The target is a YokE-like PH domain-containing protein from Salinicoccus.

Target sequence: MHRKLKSLEDVELYKDEVIGPELVGTIEYEKDGEHSFYGAIIPTTHRLFVNIREADTVKHHPVEYKEITGITTENLLMVGNIIHIWIGNEIIISMKSVSDGKLDKFLNYLYKHRARRLRLDSDASISHTQHHDQQVV

Starting minibinder sequence: SIRERARRLRRGLREQLAERRRLRARGEFMVVIVLEDAKGNRVINFLDDEDTDEEIEEKLEAKLAAQ

Co-folded model of the target and the binder:
């Protein structure tokens, strides 16, 4: 069952969909109360999967990259990182105790493929062929 | 302080919005703004080409309020 949490083998992926580096841990969000599930956050070339363990099964929740509007991270000394992912107008999911290395790999993959996927989906003009990477304040 | 951090992040955002305007004048498009404070905390705002500066600023304020 642990292997299935990080797996998308039971999910019908697009023919050219490639799976990227995941985050694993406790996923928390607030909707009609507080919720906490052990899970994995798995980016692909096409979308983000939020997999949660429910009893003996894993539920796979796809999130379109267009729905992800922002991310915040907090670096807590000796604890690790907390990542918050804004989905649409009403859902913020979070995961605690994420290592620096896994966080960076996840974010770099997510930035790249969100931008690429939205550009491809829009059938976009020249204005969508370029991107400007992160800035540090 | 919390107020000083917010001021620095807001200034960083405005600098990035100015750069976004310059890029657009050259036919280039900024897709994400990543703001980072001295402790390594990050605020990441994904941009649509149609987003106004005001809408992008509101996204930052929402994230600051949540922290």
């Amino acid at each position: 069952m642990h292997r299935k949490l990080k797996s998308l083998e039971d999910v019908e992926l697009y023919k050219d969909e490639v799976i990227g580096p995941e985050l694993v841990g406790t996923i928390e969000y607030e909707k009609d109360g507080e919720h906490s599930f052990y899970g994995a956050i798995i980016p692909t070339t096409h979308r983000l999967f939020v997999n949660i363990r429910e009893a003996d099964t894993v539920k796979h929740h796809p999130v379109e990259y267009k729905e992800i509007t922002g991310i915040t991270t907090e670096n807590l000394l000796m604890v690790g990182n907390i990542i918050h992912i804004w989905i649409g107008n009403e859902i913020i999911i979070s995961m605690k105790s994420v290592s620096d290395g896994k966080l960076d790999k996840f974010l770099n993959y997510l930035y790249k493929h969100r931008a690429r996927r939205l550009r491809l989906d829009s059938d976009a003009s020249i204005s969508h062929t370029q991107h400007h990477d992160q800035q540090v304040v | 302080s919390i107020r000083e951090r917010a001021r620095r992040l807001r200034r960083g955002l405005r600098e990035q919005l100015a750069e976004r305007r310059r890029l657009r004048a050259r036919g280039e498009f900024m897709v994400v703004i990543v703001l980072e404070d001295a402790k390594g905390n990050r605020v990441i705002n994904f941009l649509d080409d149609e987003d106004t500066d005001e809408e992008i600023e509101e996204k930052l304020e929402a994230k600051l309020a949540a922290q």

All structures and binding outcomes here are a model's predictions, and none is measured in an assay.

The first variant swaps binder arginine 42 to isoleucine, and predicted affinity falls sharply. Arg42, in the binder's second strand, hydrogen-bonds through its backbone to target Thr73 and forms a salt bridge with target Asp104. With isoleucine, the model cannot place the binder reliably. A short, branched hydrocarbon may be a poor substitute for a long, charged side chain here. The starting design remains the incumbent, the best so far and the basis for the next swap.

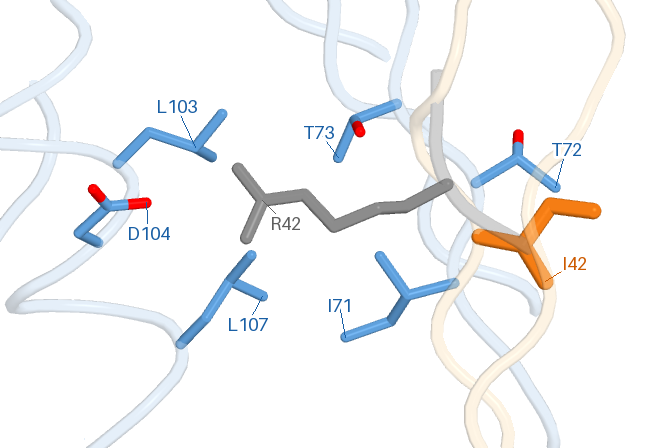
Arginine 42 (gray) to isoleucine (orange), overlaid on the incumbent's pose, with target residues including Thr73 and Asp104 in blue. Here and below, any dashes link polar atoms that lie close in one sampled model; some don't hold up in repeat predictions, and the text doesn't count them.

Swapping valine 43 to isoleucine is predicted to be beneficial. Both side chains rest against target Thr72 from the binder's second strand. Isoleucine keeps the branching that suits a strand and adds a carbon, so it may fill the same space more snugly. Ile43 is carried forward.

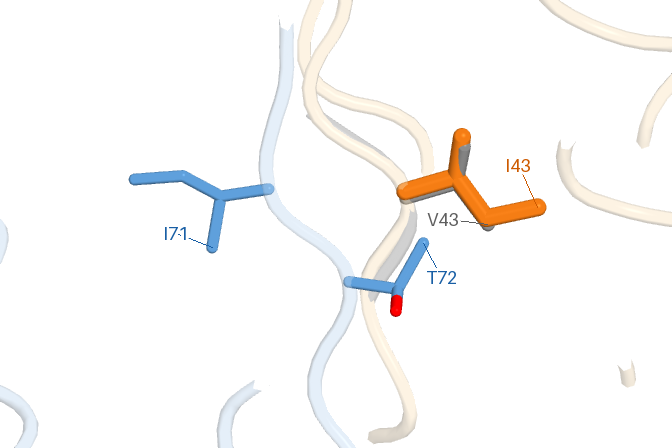
Valine 43 to isoleucine, beside target Ile71 and Thr72.

Isoleucine 44 to leucine, next along that strand, is predicted to be strongly deleterious. The backbone hydrogen bond to target Ile71 survives, but the side chain loses its packing against target Ile71 and Tyr111. Binder Phe46 also parts from that tyrosine, while binder Val32 comes into contact with it. Since leucine and isoleucine are isomers, this hydrophobic patch appears to select for shape. Ile44 stays.

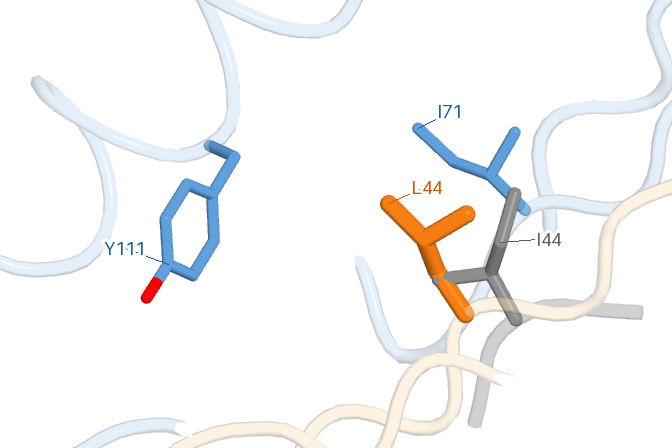
Isoleucine 44 to leucine, with target Ile71 and Tyr111.

With asparagine 41 to tyrosine, predicted affinity is much lower. Asn41, in the binder's second strand, lies against target Glu74 and hydrogen-bonds to the backbone of target Asn75. The variant has no dependable binding mode. A bulky ring probably cannot reproduce the small amide's close approach to the target backbone. The incumbent stands.

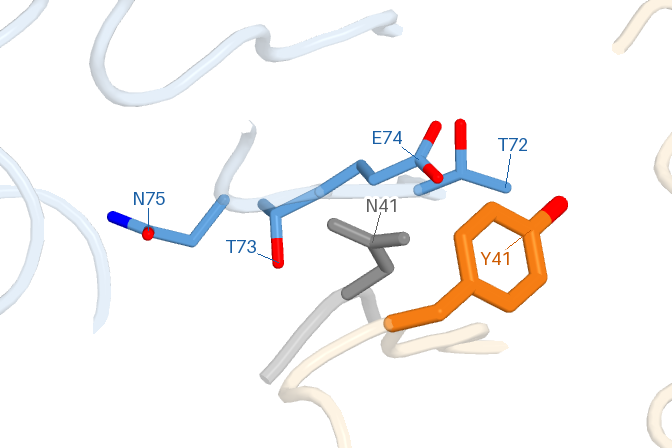
Asparagine 41 to tyrosine, near target Glu74 and Asn75.

Arginine 42 to lysine is predicted to be neutral. Lysine preserves the backbone hydrogen bonding to target Thr73 but loses the salt bridge to target Asp104, so that bridge looks dispensable. Set beside the isoleucine result, this suggests that length, flexibility or positive charge matters more than the specific pairing. The incumbent keeps Arg42.

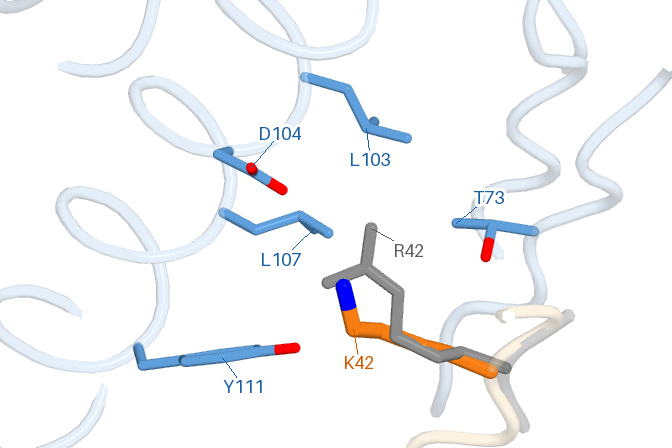
Arginine 42 to lysine, with target Thr73, Asp104 and Leu107.

The next variant combines arginine 42 to asparagine, phenylalanine 46 to tyrosine and alanine 66 to leucine, and is predicted to be very harmful. In the incumbent, binder Phe46 reaches from the second strand into a site lined by target Ile68, Thr69, Gly70, Ile71, Tyr111 and Arg114. Binder Ala66, in the second helix, meets target Trp86. The variant cannot be docked with confidence. A buried hydroxyl at 46, crowding at 66 or the shorter, uncharged residue at 42 could each be responsible, and none of the swaps is kept.

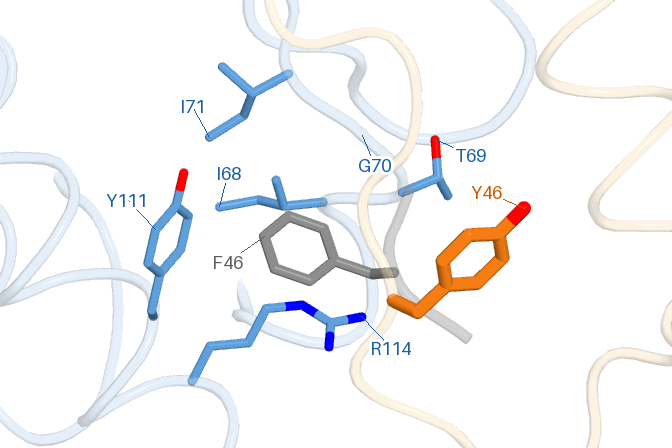
Phenylalanine 46 to tyrosine, overlaid on the incumbent's pose, among target Ile68, Ile71, Tyr111 and Arg114.

Predicted affinity drops steeply on swapping valine 34 to lysine. Val34, in the binder's first strand, sits against target Tyr111, and with lysine the model finds no convincing arrangement of the complex. The likely cost is pushing a charge into a hydrophobic contact, where it would have to shed water. Val34 is retained.

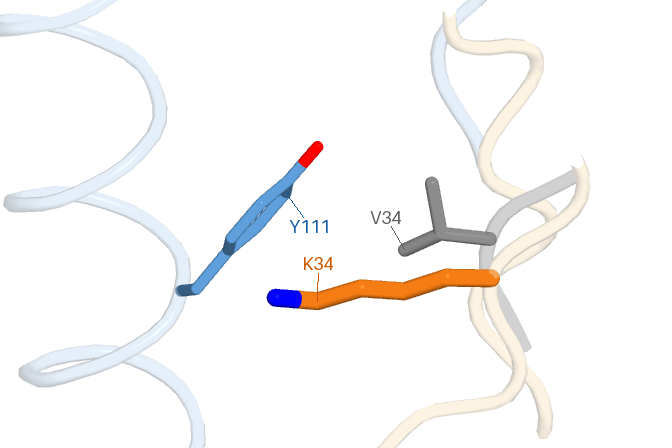
Valine 34 to lysine, overlaid on the incumbent's pose, beside target Tyr111.

Valine 31 to aspartate increases predicted affinity. In this binder loop, valine only grazes target Ala115. Aspartate settles against target Ala115 and Gln130, forms a salt bridge with target Arg119 and makes a backbone hydrogen bond with target His131. A small acidic group near the arginine plausibly helps seat the loop. Elsewhere, binder Ile44 gains contact with target Leu107. The new incumbent carries Asp31 and Ile43.

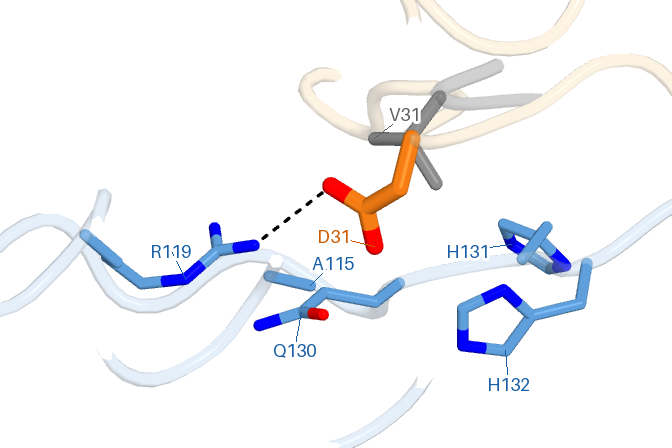
Valine 31 to aspartate, with target Ala115, Arg119, Gln130 and His131.

Leucine 35 to valine is predicted to be deleterious. Leu35, in the binder's first strand, brushes target Gln135, whereas valine makes no lasting contact with the target. Binder Arg42 gains a hydrogen bond to target Thr73. These changes hardly explain the result, and the smaller side chain may instead weaken the binder's own packing. The swap is dropped.

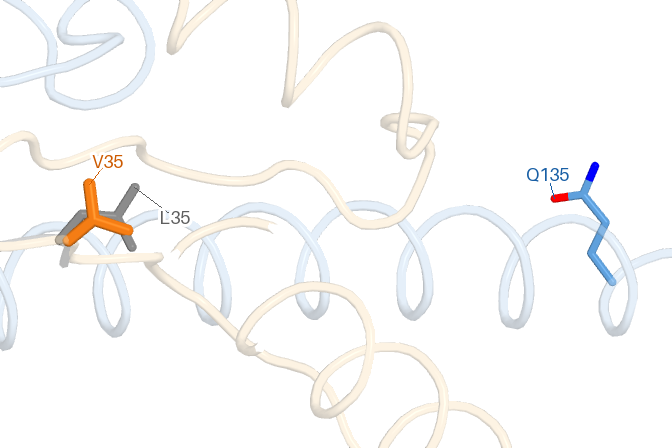
Leucine 35 to valine, near target Gln135.

Swapping methionine 30 to arginine lowers predicted affinity. Met30, in the binder loop, leans on target Asp133. Although arginine could in principle pair with that acid, it finds no stable partner on the target. The binder shifts, and its Ile44 loses touch with target Leu107, suggesting that methionine helps set the overall orientation. Met30 stays.

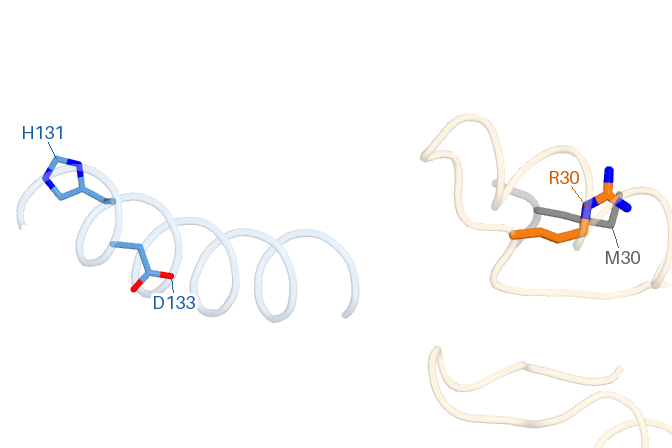
Methionine 30 to arginine, with target His131 and Asp133.

Together, phenylalanine 29 to proline, arginine 42 to lysine and lysine 59 to arginine are predicted to be harmful. In the binder loop, proline gives up the contacts Phe29 makes with target His128 and Gln130. Binder Lys42 keeps the backbone bonding to target Thr73 without the salt bridge, and Arg59, in the binder's second helix, just reaches target Thr69. The binder also moves on the target. Proline's restricted backbone might distort the loop, but this variant does not isolate it. The incumbent is unchanged.

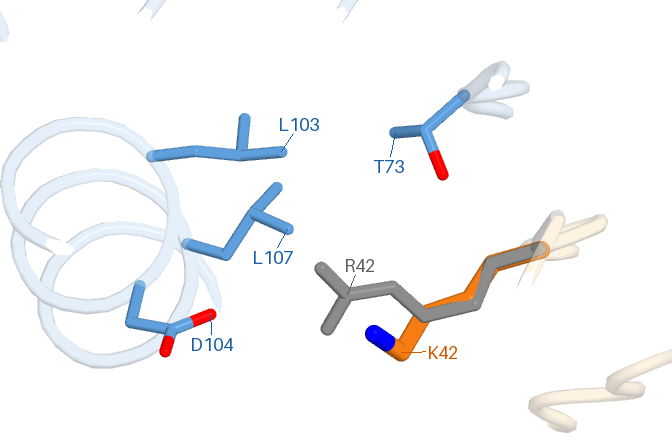
Arginine 42 to lysine within the combined variant, near target Thr73 and Asp104.

Predicted affinity decreases with alanine 62 to phenylalanine. Ala62, in the binder's second helix, makes glancing contact with target Trp86. The new ring does not stack on that tryptophan or hold any other target residue, and the binder changes position, its Arg42 picking up a hydrogen bond to target Thr73. There may be too little room for a ring in the original arrangement. Ala62 is kept.

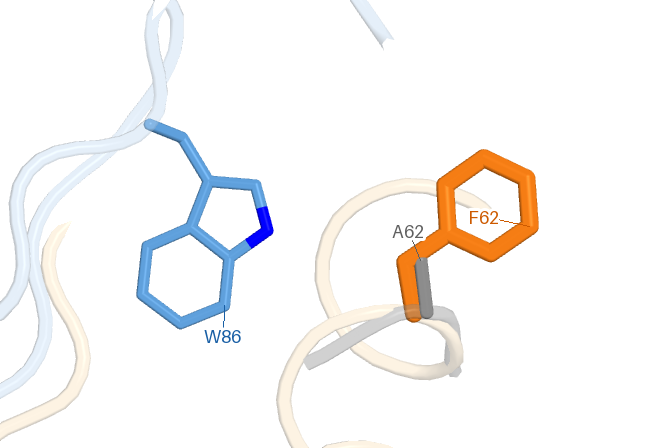
Alanine 62 to phenylalanine, beside target Trp86.

A variant with arginine 42 to lysine, lysine 59 to arginine and leucine 60 to phenylalanine is predicted to be strongly beneficial. Positions 59 and 60, in the binder's second helix, have no persistent target contact before or after, and Lys42 again holds target Thr73 while losing the bridge to target Asp104. Binder Gln67 gains a hydrogen bond to the backbone of target Thr73, and binder Ile43 leaves target Thr72.

These contacts do not readily explain so large a gain. Phe60 might improve the binder's core and so position the helix, but it is not tested alone, and the credit belongs to the combination. All three swaps join Asp31 and Ile43 in the incumbent.

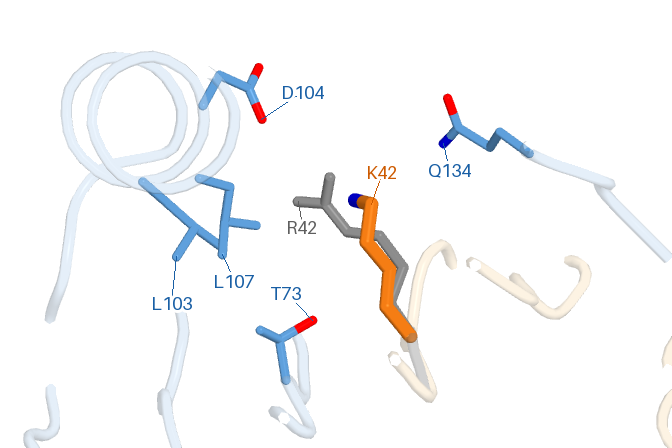
Arginine 42 to lysine within this combination, with target Thr73, Asp104, Leu107 and Gln134.

Glutamate 28 to leucine leaves predicted affinity about the same. Glu28, in the binder loop, touches target Thr129 and hydrogen-bonds to target His131, and leucine does neither. Polar contacts between loops often add little because water competes for them, which may be the case here. The incumbent keeps Glu28.

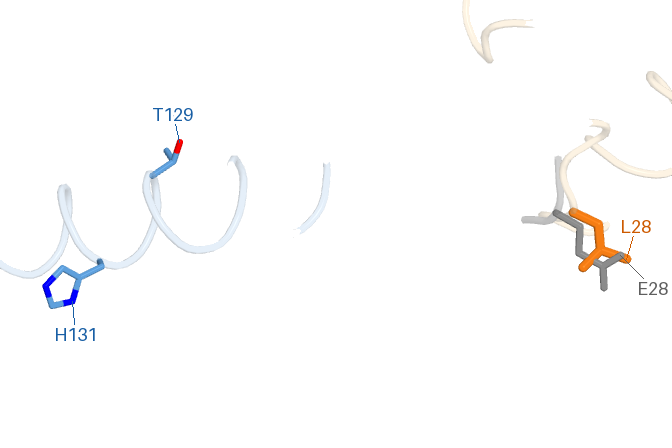
Glutamate 28 to leucine, near target Thr129 and His131.

For glutamate 36 to tyrosine, predicted affinity is lower. Glu36, in the binder's first strand, hydrogen-bonds to target Gln134, contacts target Val136 and pairs its backbone with target Gln135 and Val137. Tyrosine lies along target Asp133 to Gln135 and pairs with target Gln134 and Val136 instead, so the strand register slips by a residue. Binder Arg8 and Leu9 gain contacts with the end of the target chain, but these apparently do not make up for the altered pairing. The swap is set aside.

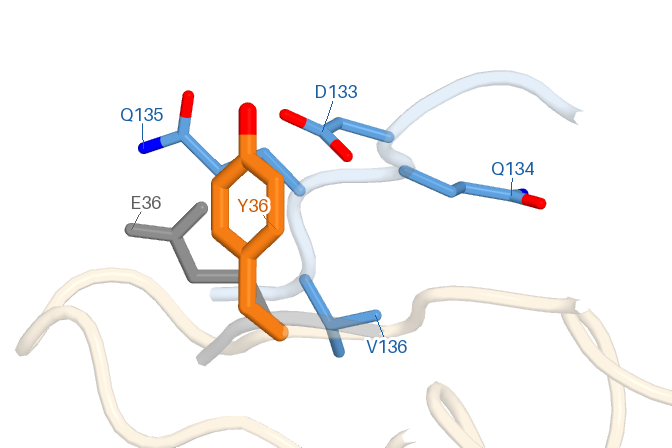
Glutamate 36 to tyrosine, alongside target Asp133, Gln134, Gln135 and Val136.

Phenylalanine 29 to arginine is predicted to be harmless, though it brings no gain. In the incumbent, this loop residue rests on target His128 and shares a backbone hydrogen bond with target His131. Arginine lies against target Arg119 instead, bringing like charges close. The loop may be mobile and solvated enough to absorb that. Phe29 stays.

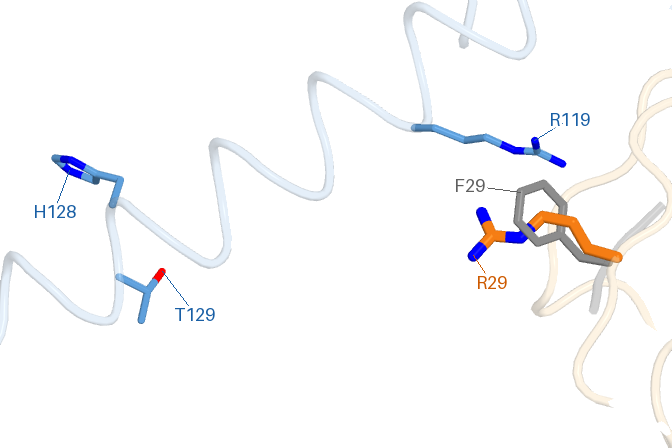
Phenylalanine 29 to arginine, with target Arg119, His128 and Thr129.

Swapping aspartate 31 to leucine is predicted to be deleterious. Leucine keeps the contact with target Ala115 and adds one with target Thr129, but loses the backbone hydrogen bond to target His131. Aspartate now outranks both valine and leucine in this loop. Its salt bridge to target Arg119 is absent from the current incumbent, so support for the backbone pairing is the more consistent explanation. Asp31 is retained.

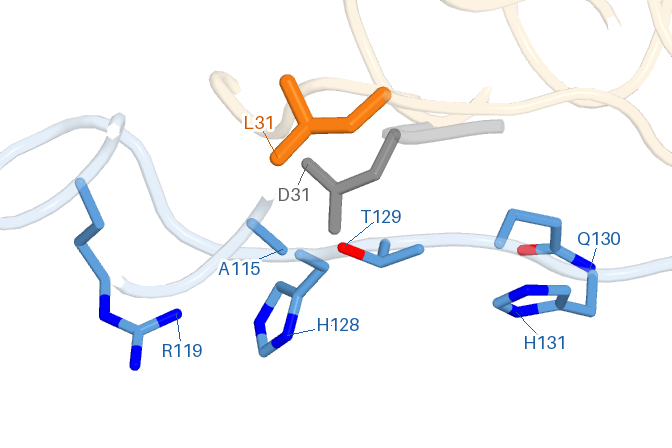
Aspartate 31 to leucine, near target Ala115, Arg119, Thr129 and His131.

Glutamate 36 to aspartate is predicted to be neutral. The shorter acid maintains none of glutamate's contacts with target Gln134 to Val137, while binder Lys42 gains contact with target Leu107. The contacts at 36 therefore seem expendable, and tyrosine's penalty may come from its bulk, the slipped register or the missing negative charge. The incumbent stands.

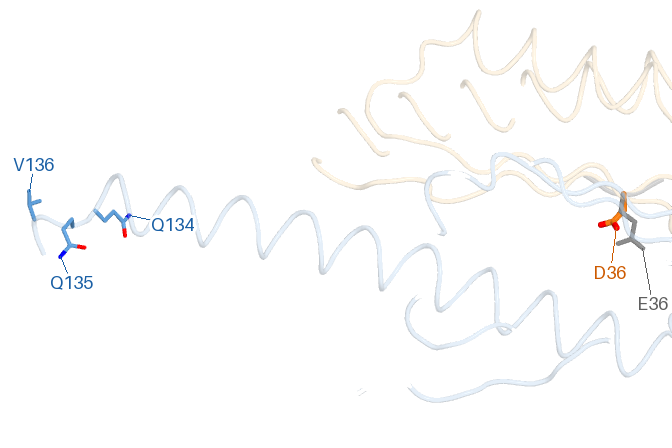
Glutamate 36 to aspartate, beside target Gln134, Gln135 and Val136.

The best design overall carries valine 31 to aspartate, arginine 42 to lysine, valine 43 to isoleucine, lysine 59 to arginine and leucine 60 to phenylalanine. Its predicted affinity is far higher than that of the start, and its interface is modelled with confidence.

Final sequence: SIRERARRLRRGLREQLAERRRLRARGEFMDVIVLEDAKGNKIINFLDDEDTDEEIEERFEAKLAAQ

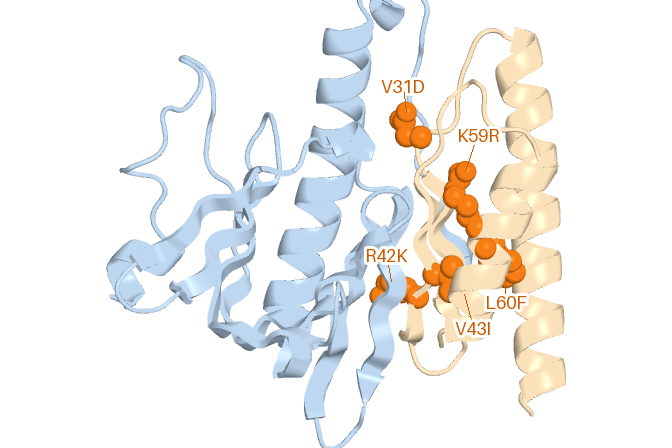
The final complex, with the target in pale blue, the binder in pale orange and side chains that differ from the start as orange spheres.

The predictions favor a binder that pairs backbones with two stretches of this target: its second strand with target Thr69 to Thr73, and its first strand and preceding loop with target His131 to Val137. Binder Val34, Ile44 and Phe46 form a hydrophobic cluster around target Tyr111, with isoleucine much preferred to leucine at 44. Around them, the favored binder side chains are a small amide at 41, a long positive residue at 42, isoleucine at 43, aspartate at 31, methionine at 30, leucine at 35 and either acid at 36. In the binder's second helix, Lys63 and Ala66 cover target Trp86, while Arg59 and Phe60 are favored as a set with Lys42 despite lying off the interface.

Binder positions 28 and 29 tolerate leucine and arginine respectively. The predictions argue against lysine at 34, isoleucine at 42, arginine at 30, aliphatic side chains at 31, and aromatic bulk at 36, 41 or 62. Proline at 29, asparagine at 42, tyrosine at 46 and leucine at 66 appear only in disfavored combinations, so their individual effects remain unknown.